Student: The target is a nucleoid-associated protein from Planctomycetia: MFGSLKNIGALTSLLGKREQIAKSVEKVLATLDQRRITVNAPDGSVTVVANGKSQVVSVSLAPAALAAAGSDEQARAALERTIAGAMAAAQVRAMEIARQEAQKEADALGVPELLSSIPGLIKK

The starting binder is a nanobody, numbered sequentially along its chain: QVQLQESGGGLVQAGGSLRLSCAASGNISSLQIVGWYRQAPGKERELVASISALGITNYADSVKGRFTISRDNAKNTVYLQMNSLKPEDTAVYYCAALKYYVYTSDWLSADDMNYWGQGTQVTVSS

A model of the two together, with the target as the first chain:
């Protein structure tokens, strides 16, 4: 037994809050794993799909883009830049969605420190 | 940062031709899309033609077969060759460019463009 009721109450509250945050982090991460973000290049050449954890799950190339890249080195370089740009855009959107999902969970539980408890969410 | 400057506008009789030029102050091959928009009095700005860094072109139905968009990376310039001009083609023509990808829509709208030129007047007399 601790020496005073103040110390016991403070420790119990900290442990309960830590457990609640840990379970909420698990819930958010599982939700993000299932989300799908689709990004299309504006000329229709490239489509990238990522999940809410910024992991690319597919890349699709249009036949016209493959034809252009196969016979023209400048078109090939442009396609490579388009793919890289589409991946970056998907990552940005995944981060925005991840922040929104975490904010929604934080609001529902009254736990504002949830956003700072998810690795890479805000600072990435 | 990219600056776009249009040239080649003017007055022309119906059936005539003009070539618009859009000179870019940066490396034009870094632009995802360069396009021409036009706005007639009392109408909304509409896409006329666009060309991507891959060379993929798109044309409004009203100009297909009459207008040709092309690009010259060495001169950092995009051209719009306008043939068989009609009075309905009378408008201010704007060059616009997209450096960043827009990934939420099947349609590339004027609101998505990062850079705009100041416009050049094309007037087609009957």
């Amino acid at each position: 037994m601790f020496g005073s009721l103040k110390n016991i109450g403070a420790l119990t509250s900290l442990l309960g809050k830590r457990e609640q945050i840990a379970k909420s982090v698990e819930k958010v991460l599982a939700t993000l794993d299932q989300r799908r973000i689709t990004v299309n290049a504006p000329d229709g050449s490239v489509t990238v799909v990522a999940n809410g954890k910024s992991q690319v799950v597919s890349v699709s190339l249009a036949p016209a883009a493959l034809a252009a890249a196969g016979s023209d080195e400048q078109a090939r370089a442009a396609l490579e830049r388009t793919i890289a740009g589409a991946m970056a855009a998907a990552q940005v959107r995944a981060m925005e969605i991840a922040r929104q999902e975490a904010q929604k969970e934080a609001d529902a539980l009254g736990v504002p420190e949830l956003l700072s408890s998810i690795p890479g969410l805000i600072k990435k | 940062q990219v600056q776009l400057q249009e040239s080649g506008g003017g007055l022309v009789q119906a059936g005539g031709s003009l070539r618009l030029s859009c000179a870019a102050s940066g490396n034009i091959s870094s632009l995802q899309i360069v396009g021409w928009y036009r706005q007639a009095p009392g109408k909304e700005r509409e896409l006329v033609a666009s060309i991507s860094a891959l060379g993929i072109t798109n044309y409004a139905d009203s100009v297909k077969g009459r207008f040709t968009i092309s690009r010259d990376n060495a001169k950092n310039t995009v051209y719009l060759q306008m043939n068989s001009l009609k009075p309905e083609d009378t408008a201010v023509y704007y060059c616009a460019a997209l450096k960043y990808y827009v990934y939420t829509s099947d349609w590339l709208s004027a609101d998505d463009m990062n850079y705009w030129g100041q416009g050049t007047q094309v007037t087609v007399s009957s």

Where do they meet?

Tutor: The binder's CDR2 sets Leu54 against target Ala75 and Leu79 on a helix, and Ser52 and Ile56 against target Asp43 in a loop. CDR3 covers target Pro42, while CDR1 reaches target Arg81. All structures and outcomes here are computed predictions, not measurements.

Student: Would p.Gly55Arg + p.Lys99Arg hurt how this binder sticks to the target?

Tutor: No, it is predicted to help, and both mutations carry forward. Gly55 in CDR2 has no stable contact, whereas arginine reaches target Asp72 to form a salt bridge. Position 99 makes no lasting contact either way. The charge pair is the likelier cause, though neither mutation is tested alone.

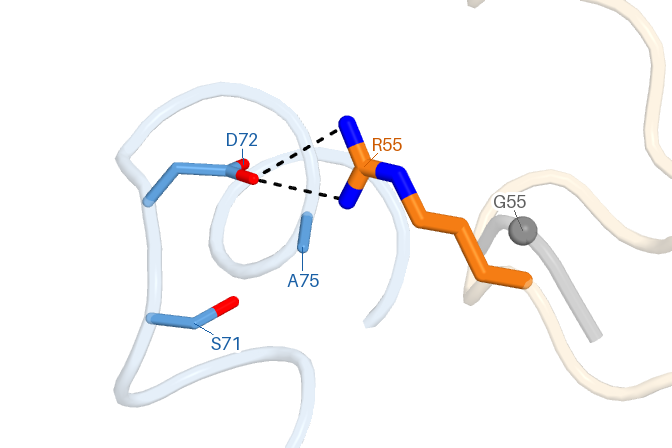
Binder p.Gly55Arg near target Asp72, with the old side chain gray, the new one orange and target residues blue. Only one of the repeated predictions is pictured each time, with dashes for its possible hydrogen bonds; only those that persist from model to model count as bonds in the text.

Student: Should p.Ser30Tyr + p.Leu54Phe bind worse than the best design so far?

Tutor: Yes, it is predicted to be far worse. Binder Ser30 only grazes target Arg81, but Leu54 nestles against target Ala75, Ala78 and Leu79. The variant cannot be placed reliably, so crowding by either aromatic ring is only a guess.

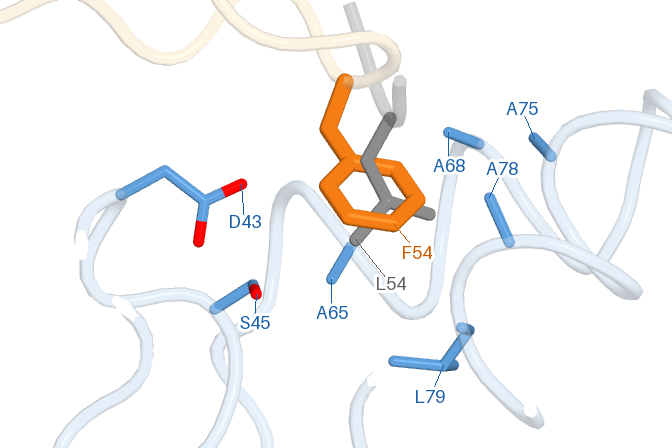
Binder p.Leu54Phe with target Ala75, Ala78 and Leu79.

Student: Is p.Ser30Asp + p.Leu54Lys a gain, a loss or neutral for binding?

Tutor: A large predicted loss, with no dependable bound structure. Lysine would bring a charge to the nonpolar target patch that leucine covers, which is probably costly, although binder Asp30 may contribute.

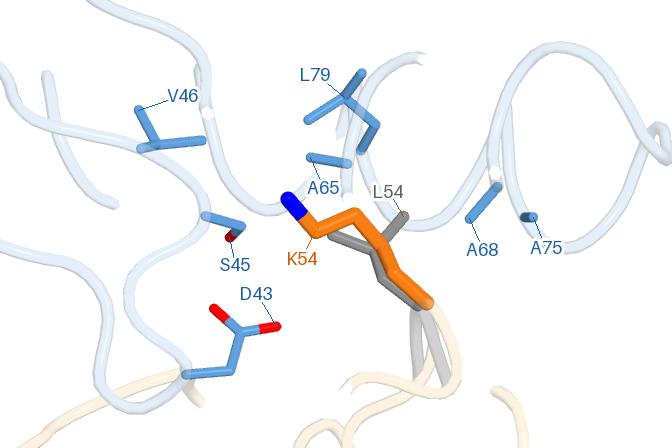
Binder p.Leu54Lys, overlaid on the earlier pose, near target Ala75 and Leu79.

Student: How does p.Ser52Gly + p.Ala53Gly affect affinity?

Tutor: Predicted affinity falls sharply, and the binder's position becomes uncertain. Glycines remove the Ser52 hydroxyl that hydrogen-bonds to target Asp43 and the Ala53 methyl beside target Ala78. They may also make CDR2 too flexible.

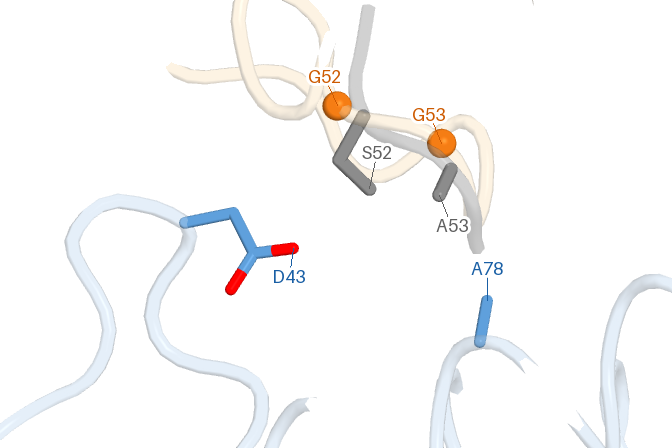
Binder p.Ser52Gly + p.Ala53Gly with target Asp43 and Ala78.

Student: How does p.Leu98Ala + p.Val102Ser fare?

Tutor: It fares better in the prediction and becomes the best design so far. In CDR3, Leu98 rests on target Pro42 and Val102 brushes it, while neither smaller replacement holds a contact. Binder Ile33 also leaves that proline, and binder Ser29 picks up target Gln74. These contacts do not readily explain the gain.

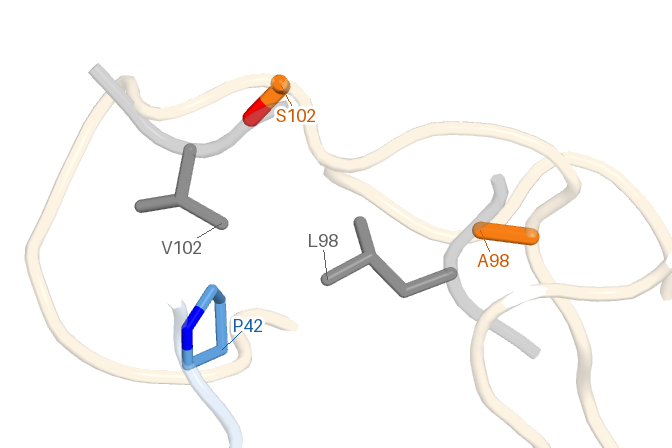
Binder p.Leu98Ala + p.Val102Ser around target Pro42.

Student: Would p.Leu54Asp + p.Asp106Ser hurt binding?

Tutor: Yes, it is predicted to hurt badly, leaving no credible pose. Binder Leu54 now lies against target Ala68, Ala75 and Leu79, poor company for a carboxylate. Binder Asp106 hydrogen-bonds to target Asn40, so either mutation could be responsible.

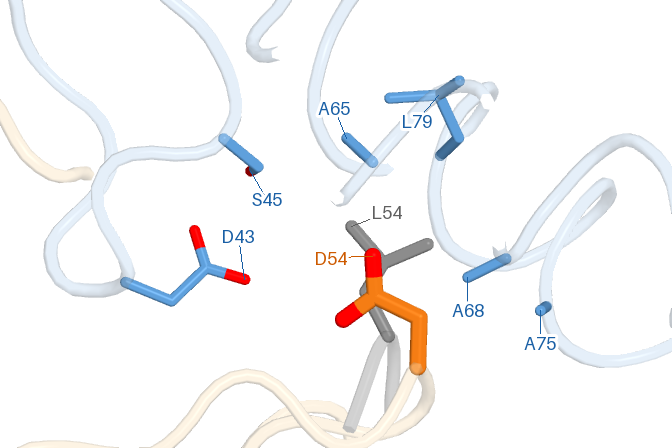
Binder p.Leu54Asp, overlaid on the earlier pose, near target Ala68, Ala75 and Leu79.

Student: Should we expect weaker binding from p.Leu54Met + p.Ile56Phe + p.Tyr100Trp?

Tutor: Yes, it is predicted to be worse than the best design so far. Met54 keeps target Ala75 and Leu79 but trades Ala68 for Ser45, Ala65 and Ala78. Phe56 adds target Ala62 to isoleucine's contacts, and binder position 100 stays disengaged. Longer or bulkier side chains can apparently touch more without fitting better.

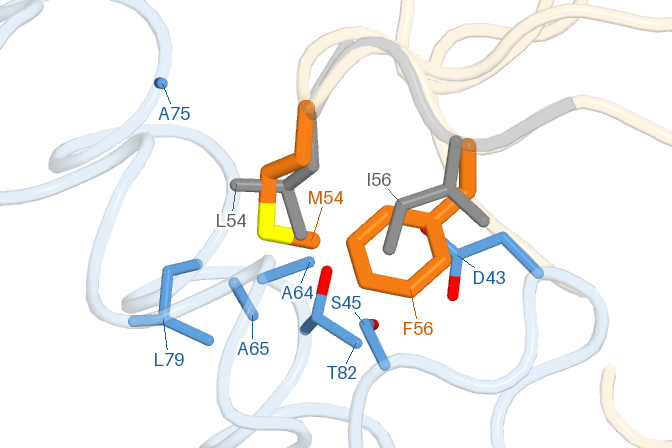
Binder p.Leu54Met + p.Ile56Phe with target Asp43, Ser45, Ala65 and Leu79.

Student: How would you label p.Leu54Val + p.Ser105Gln + p.Leu108Arg: gain, loss or neutral?

Tutor: A predicted loss. Val54 keeps target Leu79 but exchanges Ala68 and Ala75 for Ala65 and Ala78, perhaps lacking leucine's reach. Binder position 105 remains free, and Arg108 gives up a faint contact with target Pro42. Binder Tyr103 also loses a hydrogen bond to target Thr82, so the cause is not isolated.

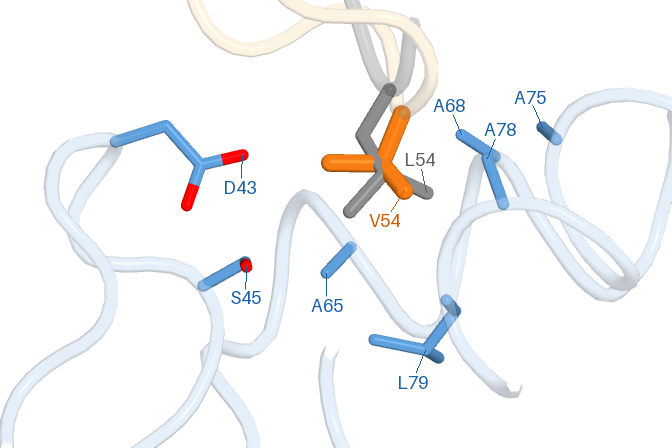
Binder p.Leu54Val among target Ala65, Ala68, Ala75, Ala78 and Leu79.

Student: What does p.Ser52Ala + p.Tyr103Glu do to affinity?

Tutor: Computed affinity drops steeply, and no trustworthy complex emerges. Tyr103 in CDR3 lies across target Val39, Ala41, Gly85, Ala86 and Ala89, a nonpolar surface unlikely to welcome glutamate. Alanine also lacks the Ser52 hydroxyl that bonds to target Asp43, so two likely anchors change together.

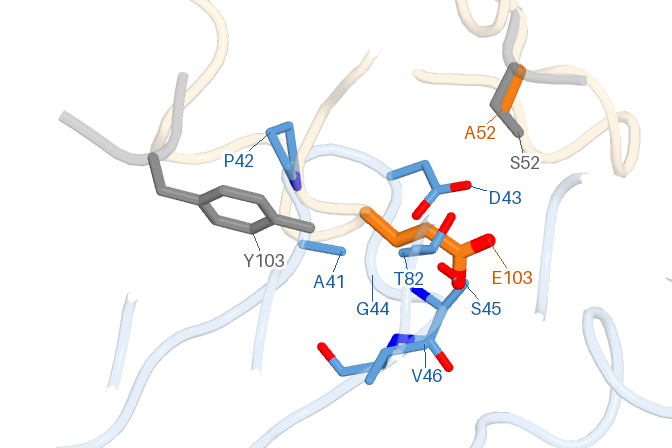
Binder p.Ser52Ala + p.Tyr103Glu, overlaid on the earlier pose, near target Ala41, Asp43 and Thr82.

Student: How does p.Tyr103Phe + p.Leu108Met compare with the best design so far?

Tutor: It is predicted to fare about equally and is not kept. Phe103 covers the same nonpolar surface but loses tyrosine's hydrogen bonds to the backbone of target Thr82 and Ala86. The ring seems to matter more than the hydroxyl, though there may be compensation as Met108 settles onto target Pro42 and binder Gln32 bonds to target Arg81.

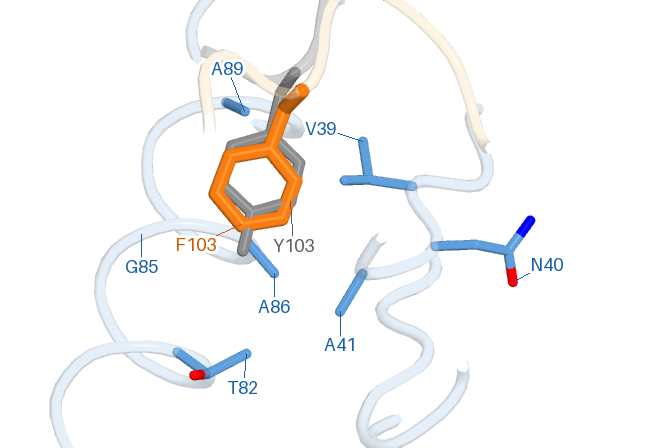
Binder p.Tyr103Phe with target Val39, Ala41, Thr82 and Ala86.

Student: Would p.Ser29Ala + p.Ile56Leu + p.Tyr100Glu weaken the binder's hold?

Tutor: No, no real effect is expected, and the best design so far stands. Ala29 touches target Gln74 as serine does. Leu56 retains target Asp43, Ser45 and Ala64 while dropping Ala65. Binder position 100 still has no regular partner, which may be why it tolerates a charge.

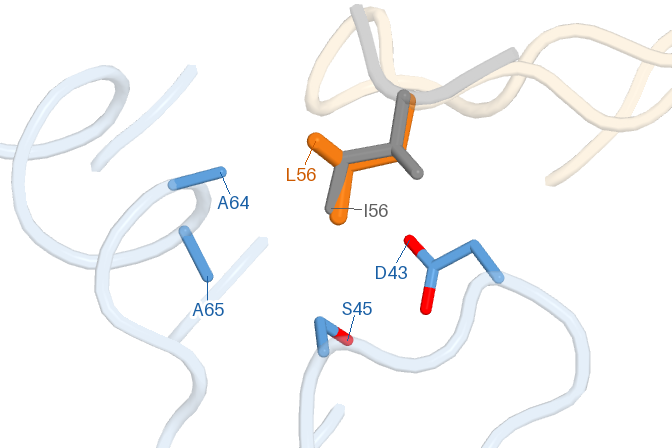
Binder p.Ile56Leu with target Asp43, Ser45, Ala64 and Ala65.

Student: Should p.Gln32Leu + p.Leu108Gly + p.Ala110Pro bind worse?

Tutor: No, it is predicted to bind better, and all three mutations carry forward. In CDR1, Gln32's hydrogen bond to target Thr82 gives way to leucine packing against target Ala78 and Arg81, plausibly along arginine's hydrocarbon stem. The backbones of binder Ser30 and Arg99 also gain hydrogen bonds to that arginine. Gly108 drops a light touch on target Pro42, and position 110 stays out of contact, but either could reshape CDR3 and share the credit.

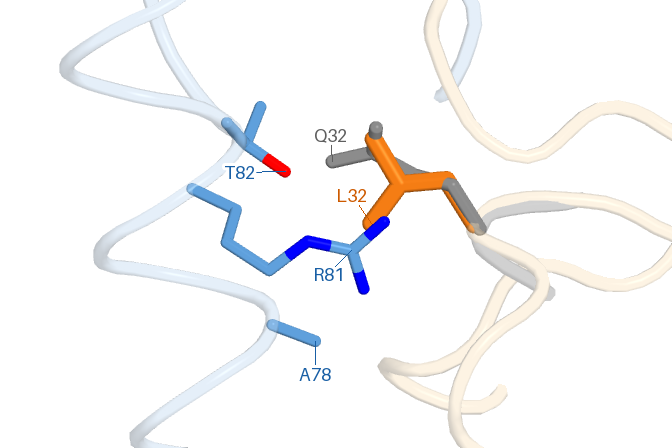
Binder p.Gln32Leu with target Ala78, Arg81 and Thr82.

Student: Is p.Leu32Ile + p.Ser52Ala + p.Leu54Phe a gain, a loss or neutral?

Tutor: A large predicted loss. Ile32 preserves the contacts with target Ala78 and Arg81. Ala52 still touches target Asp43 but loses the hydrogen bond, and Phe54 leaves target Ala68 and Ala75 for Asp43, Ser45 and Ala65. The two CDR2 mutations are the main suspects, since each appears in another poor variant.

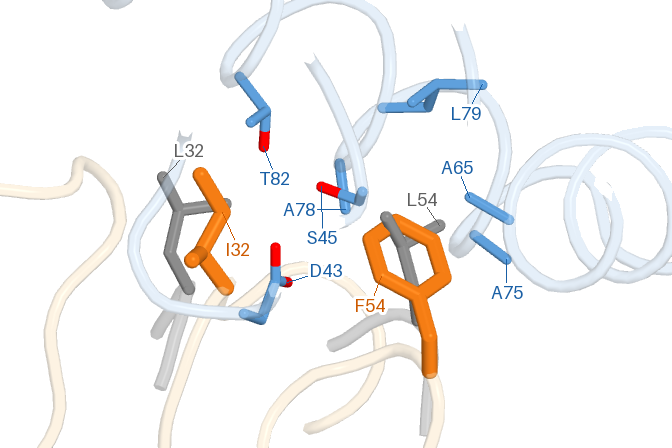
Binder p.Leu32Ile + p.Leu54Phe with target Asp43, Ala65, Ala78 and Leu79.

Student: What is the effect of p.Ser30Ala + p.Ile56Leu on affinity?

Tutor: None is discernible in the prediction, so neither mutation is kept. Binder residue 30 bonds to target Arg81 through its backbone, which alanine preserves. Leu56 rests against target Asp43 and Ser45, as the similarly sized isoleucine does.

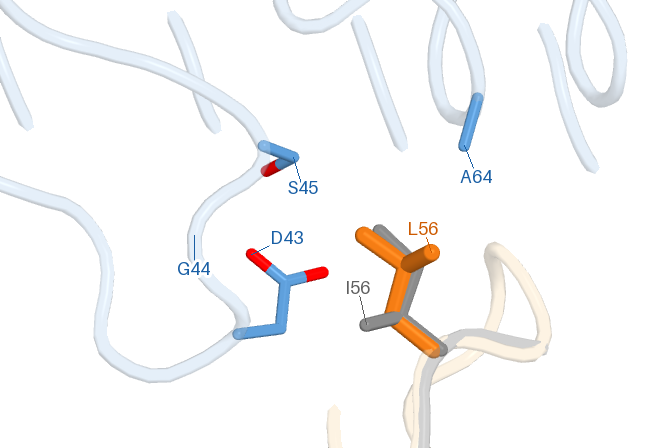
Binder p.Ile56Leu beside target Asp43 and Ser45.

Student: How does p.Leu32Asn + p.Ser52Lys fare?

Tutor: Far worse, by prediction, with no reliable placement. Asparagine puts a polar amide where leucine meets target Ala78 and Arg81. Lysine could in principle pair with target Asp43, but may be too long for serine's space.

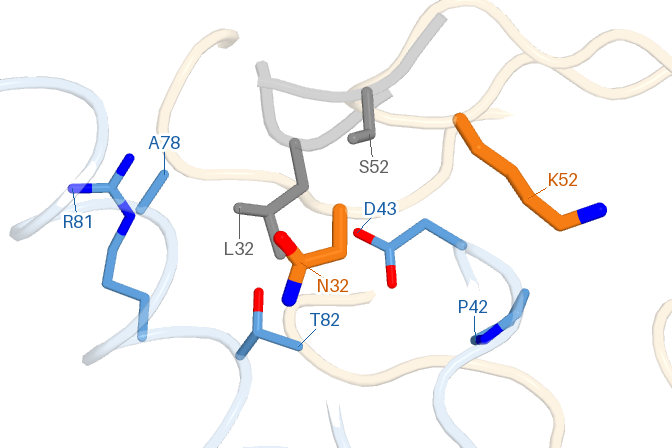
Binder p.Leu32Asn + p.Ser52Lys with target Asp43, Ala78 and Arg81.

Student: Which design is best overall?

Tutor: The one carrying p.Gln32Leu + p.Gly55Arg + p.Leu98Ala + p.Lys99Arg + p.Val102Ser + p.Leu108Gly + p.Ala110Pro: QVQLQESGGGLVQAGGSLRLSCAASGNISSLLIVGWYRQAPGKERELVASISALRITNYADSVKGRFTISRDNAKNTVYLQMNSLKPEDTAVYYCAAARYYSYTSDWGSPDDMNYWGQGTQVTVSS

It is predicted to bind far better than the start, with moderate confidence in the modelled interface.

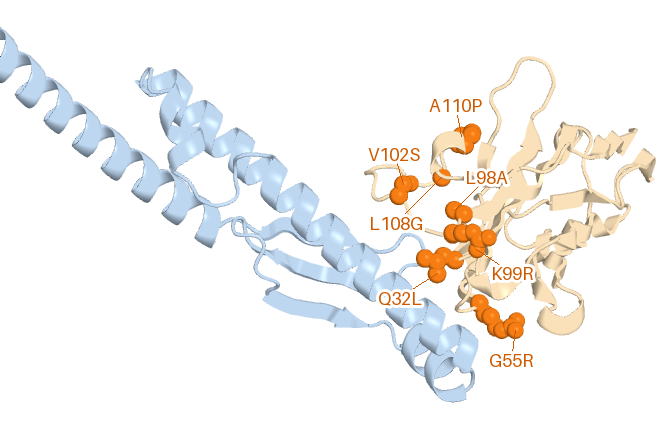
The final complex, with the target pale blue, the binder pale orange and side chains that differ from the start as orange spheres.

Student: What does this target want from a binder?

Tutor: The predictions favor a small hydrogen-bond donor at binder position 52, facing target Asp43, and leucine at 54 for target Ala68, Ala75 and Leu79. At binder 103 they favor an aromatic ring over the target's Val39 and Ala86 patch, while binder 56 accepts isoleucine or leucine. Binder Leu32 against target Ala78 and Arg81, and binder Arg55 near target Asp72, each accompany a predicted gain.

They argue against charge, extra bulk or a shorter side chain at binder 54, against replacing Ser52, and against glutamate at 103 or asparagine at 32. Every variant combines mutations, so these preferences are inferences, best supported at positions 52 and 54.